Our target is the PTS system N,N'-diacetylchitobiose-specific EIIA component: MDLEEQVMGIIINAGQSRSLCYEALRSAKAGDFSEADAKMHEAQHYAREAHLVQTQLIEADEGEGKTKMTLIMVHAQDHLMTSILAKELVTELIDLYRRH

Our starting binder is an antibody Fv: VH: EVQLQQPGPVLVKPGPSVKISCKASGFSLINGVLHWVKQSHGKSLEWIGLVYPSERLAYYNQQFKGKATLTVDTSSSTAYMDLNSLTSEDSAVYYCTRPDLLTYILDVWGTGTTVTVSS VL: QIVLTQSPALMAASPGEKVTITCSVSSSDIRAYYHWYQQKSETSPKPWIYGTSNLVSGVPVRFSGSGSGTSYSLTISSMEAEDAATYYCQQTTVVRPTFGGGTKLEIK

Modelled complex:
């Protein structure tokens, strides 16, 4: 698999997860928790897909530095990490709106 | 009511470039991926590349690097493909198309633009 | 480079006949989905079967899809004249859709 394509997969999957988290939060703010839960379920799909591609990159590196580190790879890791944080924070925010 | 509108057929000479528009209505281009696909006369569909406007990214099939340039104007909700250095091999129908969020099936197709490059 | 090989490239079937179109994929991908499109002349391809076996809304129940790994098929249980078209299989991830060469199905 082309390294550049794997990195694009991480960026797109992480970006889509984050976008869906924001849409879920908007639904929760409007009181539509069924839609919020559906959007968070979709976001989880993208987050899992981004993690799988990252796992493939780690396995291909074999802990030996076989994978060349580039700025786009660092950018992809930033997207993955911010998407994870967004999902965690939005989950808590939805719970807060649900209790009210 | 979700649509991708492309221009009708174009006839061009070899050498110059052509720019094909893809106007989205009923949805926002910034929120997802948009693909471009080439279909040569009676042949299989070839993926040209994608744009992901929220990250200002374009990614190309190796065969089309240097041939195609993909851009988006989010304010007008319009994507563009620029084909340069036209030859008869560029004669084809070109589609923009949007994938479904979960399965990535290409569920919305542009109306298609037939490009004919004649000598 | 993933290659999808459809077989046959061209076939004809009489009304009522069972039709099977196959798609061989050079390499499977656990993250990929497999879809089918129907295309009639001078129109864009239409989504037909998604996720290997699920019919798109409006697709007649005489169609079915199956497969796993590197081998996929589209089946028409009883051919009708309106089913004459070209069918494309696709493997896709979030980044790259890859299409088969197509199977042109004609009515006898």
């Amino acid at each position: 698999m082309d390294l550049e394509e794997q990195v694009m997969g991480i960026i797109i999957n992480a970006g889509q997860s984050r976008s869906l988290c924001y849409e879920a939060l908007r639904s929760a703010k409007a009181g539509d928790f069924s839609e919020a839960d559906a959007k968070m379920h979709e976001a989880q799909h993208y987050a899992r897909e981004a993690h799988l591609v990252q796992t493939q990159l780690i396995e291909a590196d074999e802990g030996e530095g076989k994978t060349k580190m580039t700025l786009i790879m660092v950018h992809a890791q930033d997207h993955l990490m911010t998407s994870i944080l967004a999902k965690e924070l939005v989950t808590e925010l939805i719970d807060l709106y649900r209790r009210h | 009511e979700v649509q991708l509108q492309q221009p009708g057929p174009v006839l061009v000479k070899p050498g110059p470039s052509v720019k094909i528009s893809c106007k989205a209505s009923g949805f926002s281009l910034i929120n997802g991926v948009l693909h471009w696909v080439k279909q040569s006369h009676g042949k299989s569909l070839e993926w040209i590349g994608l744009v992901y406007p929220s990250e200002r990214l374009a990614y190309y099939n190796q065969q089309f690097k240097g041939k195609a340039t993909l851009t988006v104007d989010t304010s007008s909700s319009t994507a563009y493909m620029d084909l340069n250095s036209l030859t008869s091999e560029d004669s084809a129908v070109y589609y923009c198309t949007r994938p479904d969020l979960l399965t990535y099936i290409l569920d919305v197709w542009g109306t298609g633009t037939t490009v004919t490059v004649s000598s | 480079q993933i290659v999808l090989t459809q077989s046959p490239a061209l076939m004809a079937a009489s009304p009522g006949e069972k039709v099977t179109i196959t798609c061989s994929v050079s390499s499977s991908d656990i993250r990929a989905y497999y879809h089918w499109y129907q295309q009639k002349s001078e129109t864009s391809p239409k989504p037909w079967i998604y996720g290997t076996s699920n019919l798109v809304s409006g697709v007649p129940v005489r169609f079915s899809g199956s497969g796993s790994g590197t081998s996929y098929s589209l089946t028409i249980s009883s051919m009708e004249a309106e089913d004459a078209a070209t069918y494309y299989c696709q493997q896709t991830t979030v980044v790259r859709p890859t299409f088969g060469g197509g199977t042109k199905l004609e009515i006898k």

The site is mostly helical. Its hydrophobic patch, Met8, Ile11 and Ile12, lies between acidic Glu4 and Glu5 and basic Arg18, while another stretch presents Glu42, His45 and Tyr46. Binder residues are marked VH or VL; unmarked residues are the target's. Numbering is sequential along each chain.

Every structure and effect we discuss is computed, and none has been checked by experiment. We compare each mutant with the reference, the best design so far.

## Mutant 1

VH Y52D and Y104N with VL Y33E leave predicted affinity about level. VH Asp52 gives up hydrogen bonds to Gln16, VH Asn104 loses one to His45, and VL Glu33 approaches like-charged Glu42. Gains elsewhere, including a VH Tyr59 hydrogen bond to Glu5, may compensate.

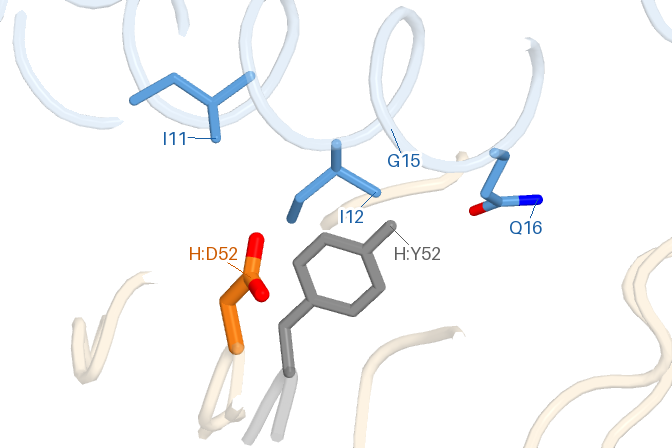
VH Y52D near Ile12 and Gln16, with the old side chain gray, the new orange and target residues blue. The close-ups each come from a single predicted structure, whose polar contacts are dashed; some don't hold up in repeat predictions, and the text doesn't count them.

## Mutant 2

VH L50F and Y104L with VL R31G are predicted to diminish binding sharply. The original residues touch Ile12, His45 and Gln56, respectively. The mutant cannot be placed reliably, so we cannot trace the cause.

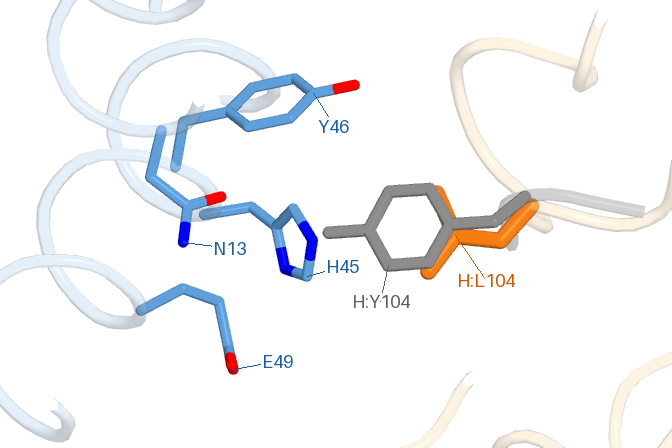
VH Y104L, overlaid on the reference pose, near His45 and Tyr46.

## Mutant 3

With VH E55R, Y59D and L102H, predicted affinity is lower. VH Arg55 faces Arg18, formerly a salt-bridge partner, and VH Asp59 sits beside Glu4. Repulsion at both spots plausibly outweighs the new hydrogen bonds from VH His102 to Glu42, His45 and Tyr46.

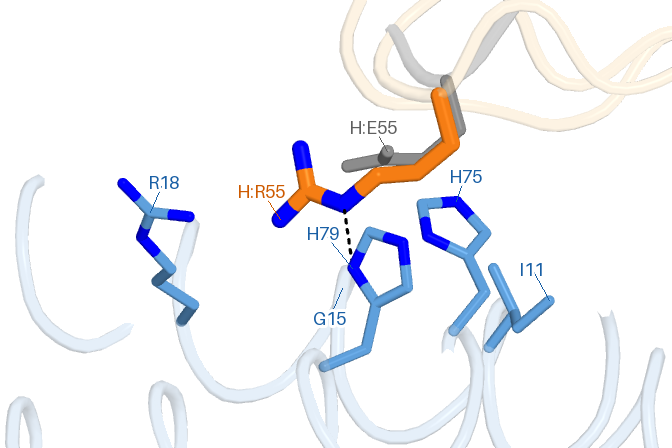
VH E55R near Arg18 and His79.

## Mutant 4

VH Y52L, E55D and L57V, all in CDR-H2, hardly move predicted affinity. The bonds to Gln16 and Arg18 disappear, but VH Asp55 hydrogen-bonds to His75 and His79. VH Leu52 and VH Val57 still cover the hydrophobic patch, which may even things out.

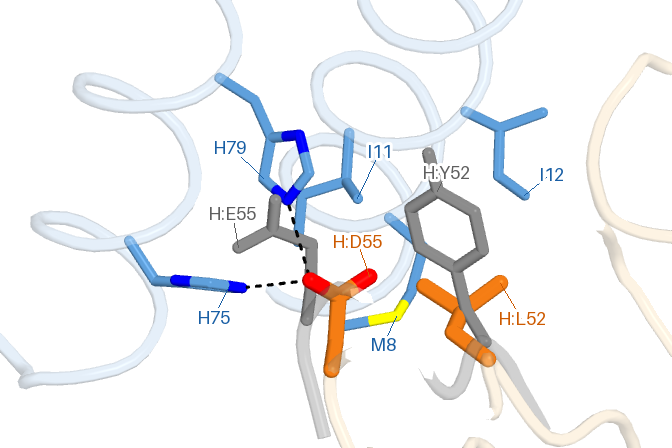
VH Y52L and E55D near Ile12, His75 and His79, with the reference overlaid on the mutant's pose.

## Mutant 5

VH L50F and Y52M with VL R31L are predicted to diminish binding. Packing on Ile12 survives, but VH Met52 and VL Leu31 forfeit hydrogen bonds to Gln16 and Gln56, and VH Glu55 loses its bridge to Arg18. The replacement contacts apparently fall short.

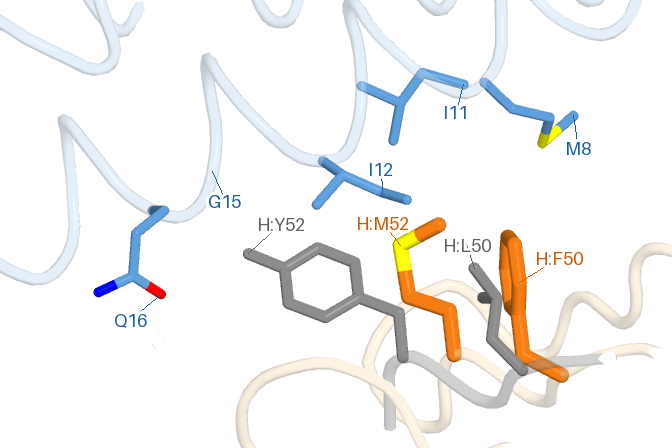
VH Y52M and L50F near Ile11, Ile12 and Gln16.

## Mutant 6

In CDR-H3, VH L101K, Y104L and I105A are predicted to boost binding, and become our reference. VH Lys101 keeps the backbone hydrogen bond to Tyr46, VH Leu104 loses the bond to His45, and VH Ala105, like its predecessor, makes no lasting contact. These contacts do not explain the gain.

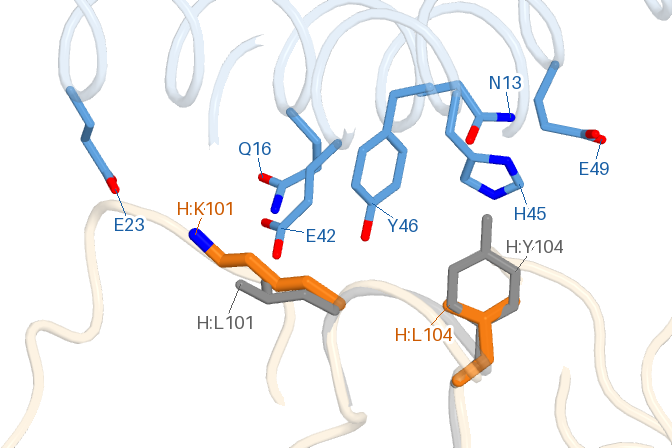
VH L101K and Y104L near His45 and Tyr46.

## Mutant 7

For VH Y59H and L104Y with VL Y33F, predicted affinity is lower. VH Tyr104 regains its hydrogen bond to His45, but VL Phe33, lacking a hydroxyl, loses its own. Meanwhile VH His59 trades packing on Glu5 for Glu4, perhaps a poorer fit.

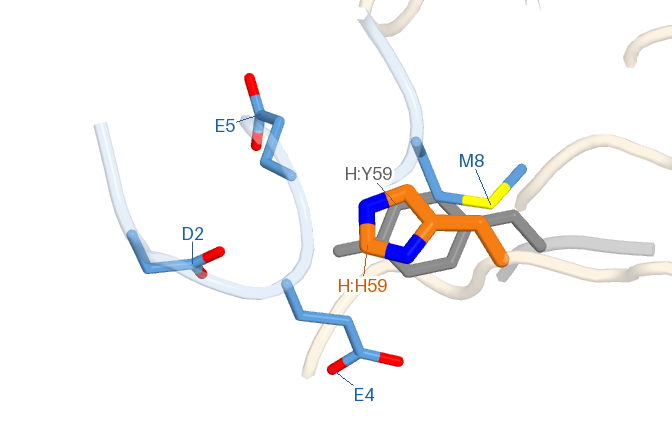
VH Y59H near Glu4, Glu5 and Met8.

## Mutant 8

VH G32L and V33Y with VL V94F give much lower predicted affinity. VH Tyr33 stays on Ile12, while VL Phe94 leaves it and reaches Tyr46 and Glu49. All three side chains grow, so crowding around Ile12 is one possible reason.

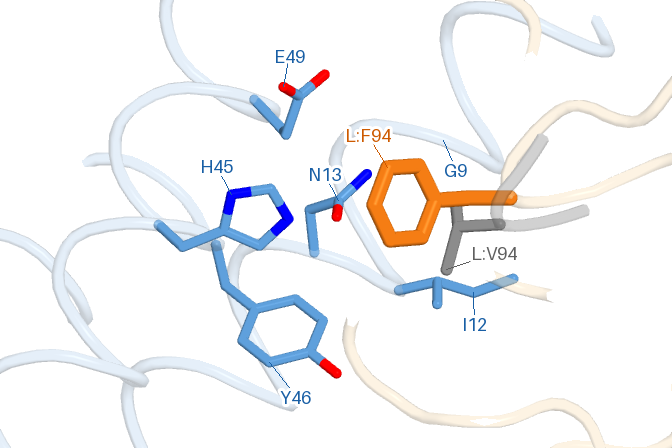
VL V94F near Ile12, Tyr46 and Glu49.

## Mutant 9

Together, VH L50V, VL R31I and VL R96P are predicted to diminish binding greatly. No dependable pose emerges. Chemically, though, isoleucine cannot reproduce VL Arg31's hydrogen bond to Gln56, nor proline VL Arg96's salt bridge to Glu5.

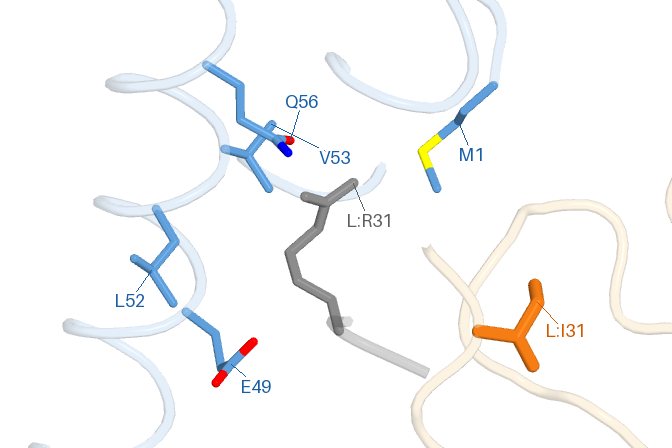
VL R31I, overlaid on the reference pose, near Val53 and Gln56.

## Mutant 10

With VH N31S, E55Y and Y59H, we get lower predicted affinity. VH Ser31 loses a backbone hydrogen bond to Gln16. VH Tyr55 still hydrogen-bonds to Arg18 and His79 but cannot form a salt bridge, suggesting that negative charge helps here.

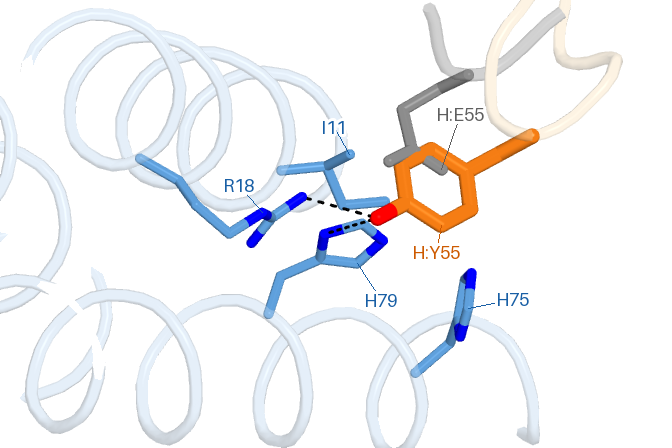
VH E55Y near Arg18, His75 and His79.

## Mutant 11

VH E55H and Y59F with VL R96P leave predicted affinity far lower. The pose is too uncertain to read, but the substitutions remove the reference's salt-bridge partners for both Arg18 and Glu5, a plausible cost.

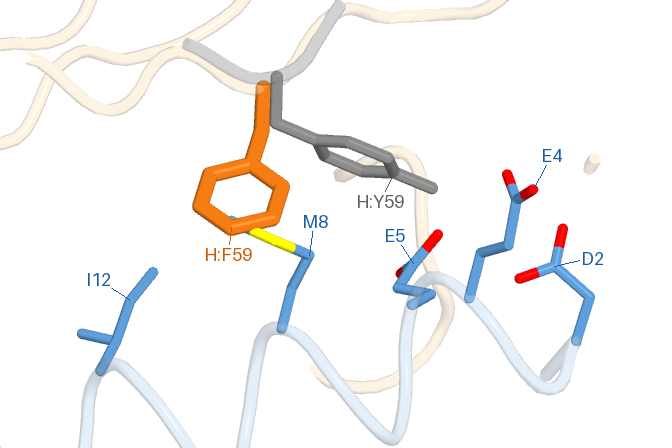
VH Y59F, overlaid on the reference pose, near Glu5 and Met8.

## Mutant 12

After VH G32A, L50I and L102P, predicted affinity is essentially unchanged, and the reference stays. VH Ile50 only grazes Ile12, where leucine packs against it. In possible compensation, VH Pro102 meets Glu42, and VH Tyr59 hydrogen-bonds to Asp2 and Glu5.

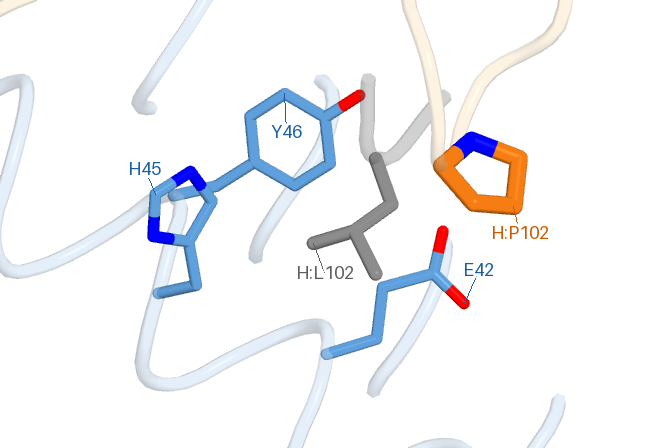
VH L102P near Glu42, His45 and Tyr46.

## Mutant 13

VH K101M, L102R and T103S are predicted to boost binding, so we carry them forward. VH Met101 adds packing against Gln16 and Tyr46. VH Arg102 turns glancing contacts into packing on His45 and a backbone hydrogen bond to Tyr46. VH Ser103 has no stable partner. Closer coverage of this helix may explain the joint gain.

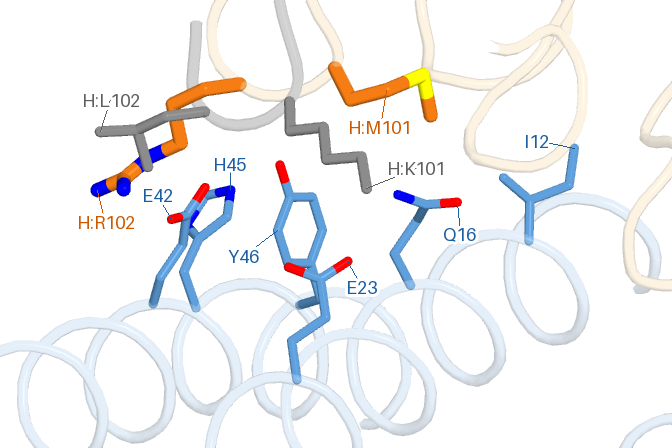
VH K101M and L102R near Gln16, His45 and Tyr46.

## Mutant 14

VH I30T with VL I30P and T92S makes little difference to predicted affinity, and the reference stands. None of these positions holds a steady contact before or after, which probably explains their tolerance.

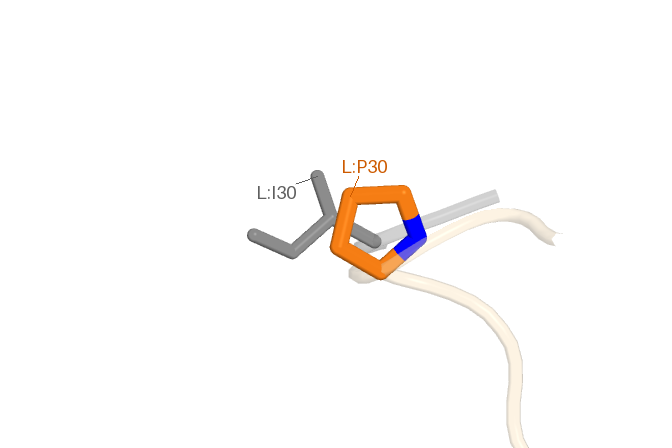
VL I30P, with no target residue close enough to draw.

## Mutant 15

With VH Y52A plus VL D29E and Y33E, predicted affinity is higher, giving a new reference. VH Ala52 abandons Ile12 and Gln16, and neither VL glutamate makes a firm contact. However, VH Asn31 gains a hydrogen bond to Ser19, and VH Glu55 now rests against Ile11. The benefit may be indirect, with neighbors settling closer.

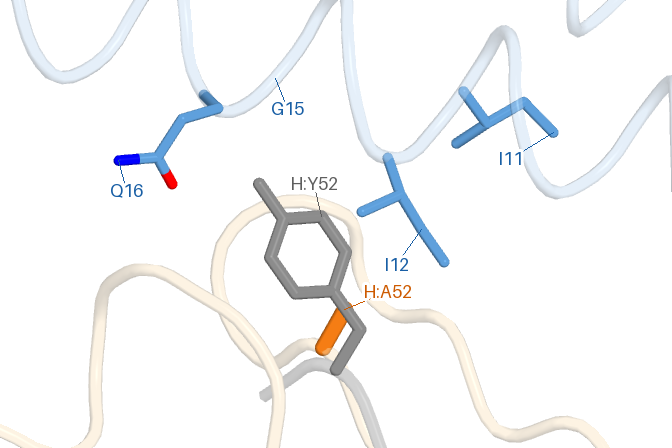
VH Y52A near Ile11, Ile12 and Gln16.

## Mutant 16

VH G32Q, P53A and L104Y are predicted to diminish binding. None engages the target firmly, before or after. Yet VH Glu55 loses its hydrogen bond to His79 and VH Leu57 leaves Ile12, suggesting that CDR-H2 shifts.

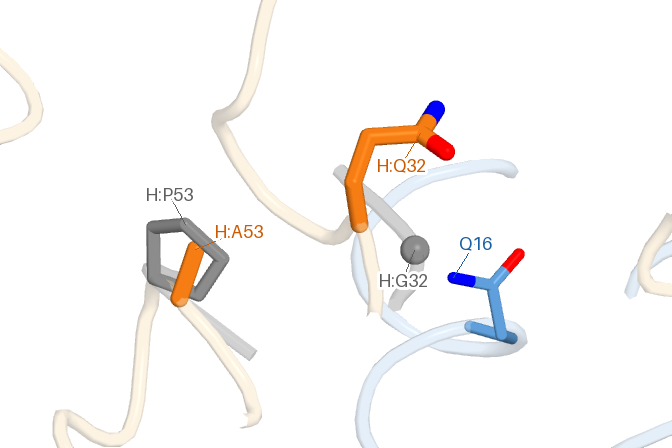
VH G32Q and P53A, shown with Gln16.

## Mutant 17

For VH Y59I with VL I30V and V94I, predicted affinity is lower. VH Ile59 keeps the tyrosine's partners, but the shorter VL Val30 scarcely reaches Gln56, and VL Ile94 loses Gly9. Even conservative substitutions may disturb a close fit.

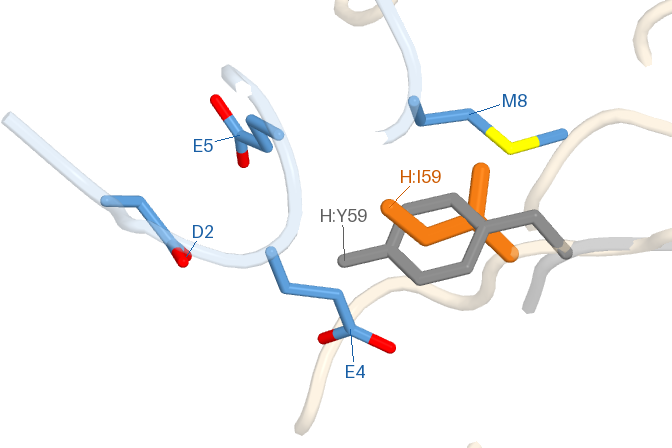
VH Y59I near Glu4, Glu5 and Met8.

## Mutant 18

VH G32Y, V33P and R102N are predicted to diminish binding steeply. In the reference, VH Arg102 forms a salt bridge with Glu42 and hydrogen bonds with His45 and Tyr46; short, neutral asparagine loses them all. VH Pro33 also loosens its hold on Ile12. Both losses probably contribute.

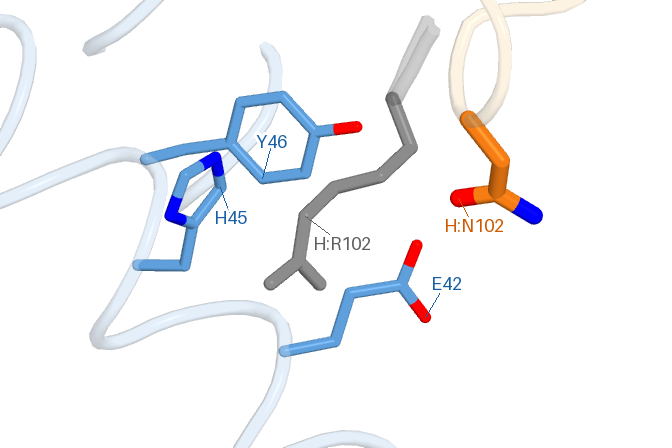
VH R102N near Glu42, His45 and Tyr46.

## What the target wants

Our best design is mutant 15, with far higher predicted affinity than the start and a confidently modelled interface. It carries VH Y52A, L101M, L102R, T103S, Y104L and I105A, plus VL D29E and Y33E.

Here is its sequence: VH: EVQLQQPGPVLVKPGPSVKISCKASGFSLINGVLHWVKQSHGKSLEWIGLVAPSERLAYYNQQFKGKATLTVDTSSSTAYMDLNSLTSEDSAVYYCTRPDMRSLALDVWGTGTTVTVSS VL: QIVLTQSPALMAASPGEKVTITCSVSSSEIRAEYHWYQQKSETSPKPWIYGTSNLVSGVPVRFSGSGSGTSYSLTISSMEAEDAATYYCQQTTVVRPTFGGGTKLEIK

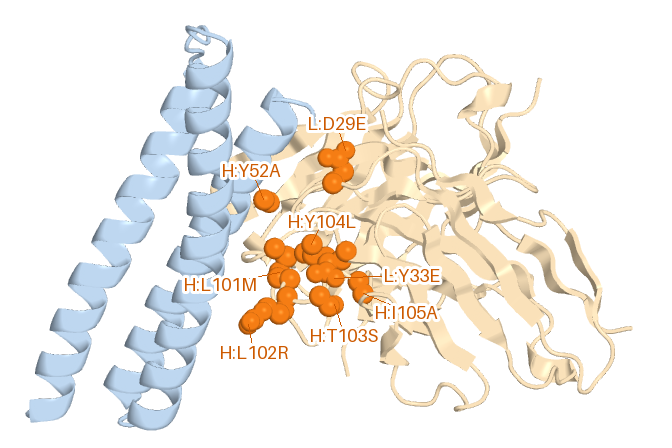
The final complex, with the target pale blue, the binder pale orange and side chains differing from the start as orange spheres.

Because substitutions always come in groups, our lessons about single positions are inferences. The predictions favor aliphatic side chains over Met8 and Ile12, supplied by VH Val33, VH Leu50, VH Leu57, VL Val94 and VL Val95, with VH Tyr59 alongside.

Around that patch, they favor complementary charges: VH Glu55 for Arg18, VH Arg102 for Glu42, VL Arg31 for Glu49 and VL Arg96 for Glu5. Flexible VH Met101 covers Gln16 and Tyr46, and polar VH Asn31 hydrogen-bonds to Ser19 and Glu23. Aromatic rings at VH positions 52 and 104 appear dispensable.

The predictions disfavor mutants that add bulk at VH positions 32 and 33 or VL position 94, replace VH Tyr59, remove the acid at VH position 55, or give up either of those VL arginines.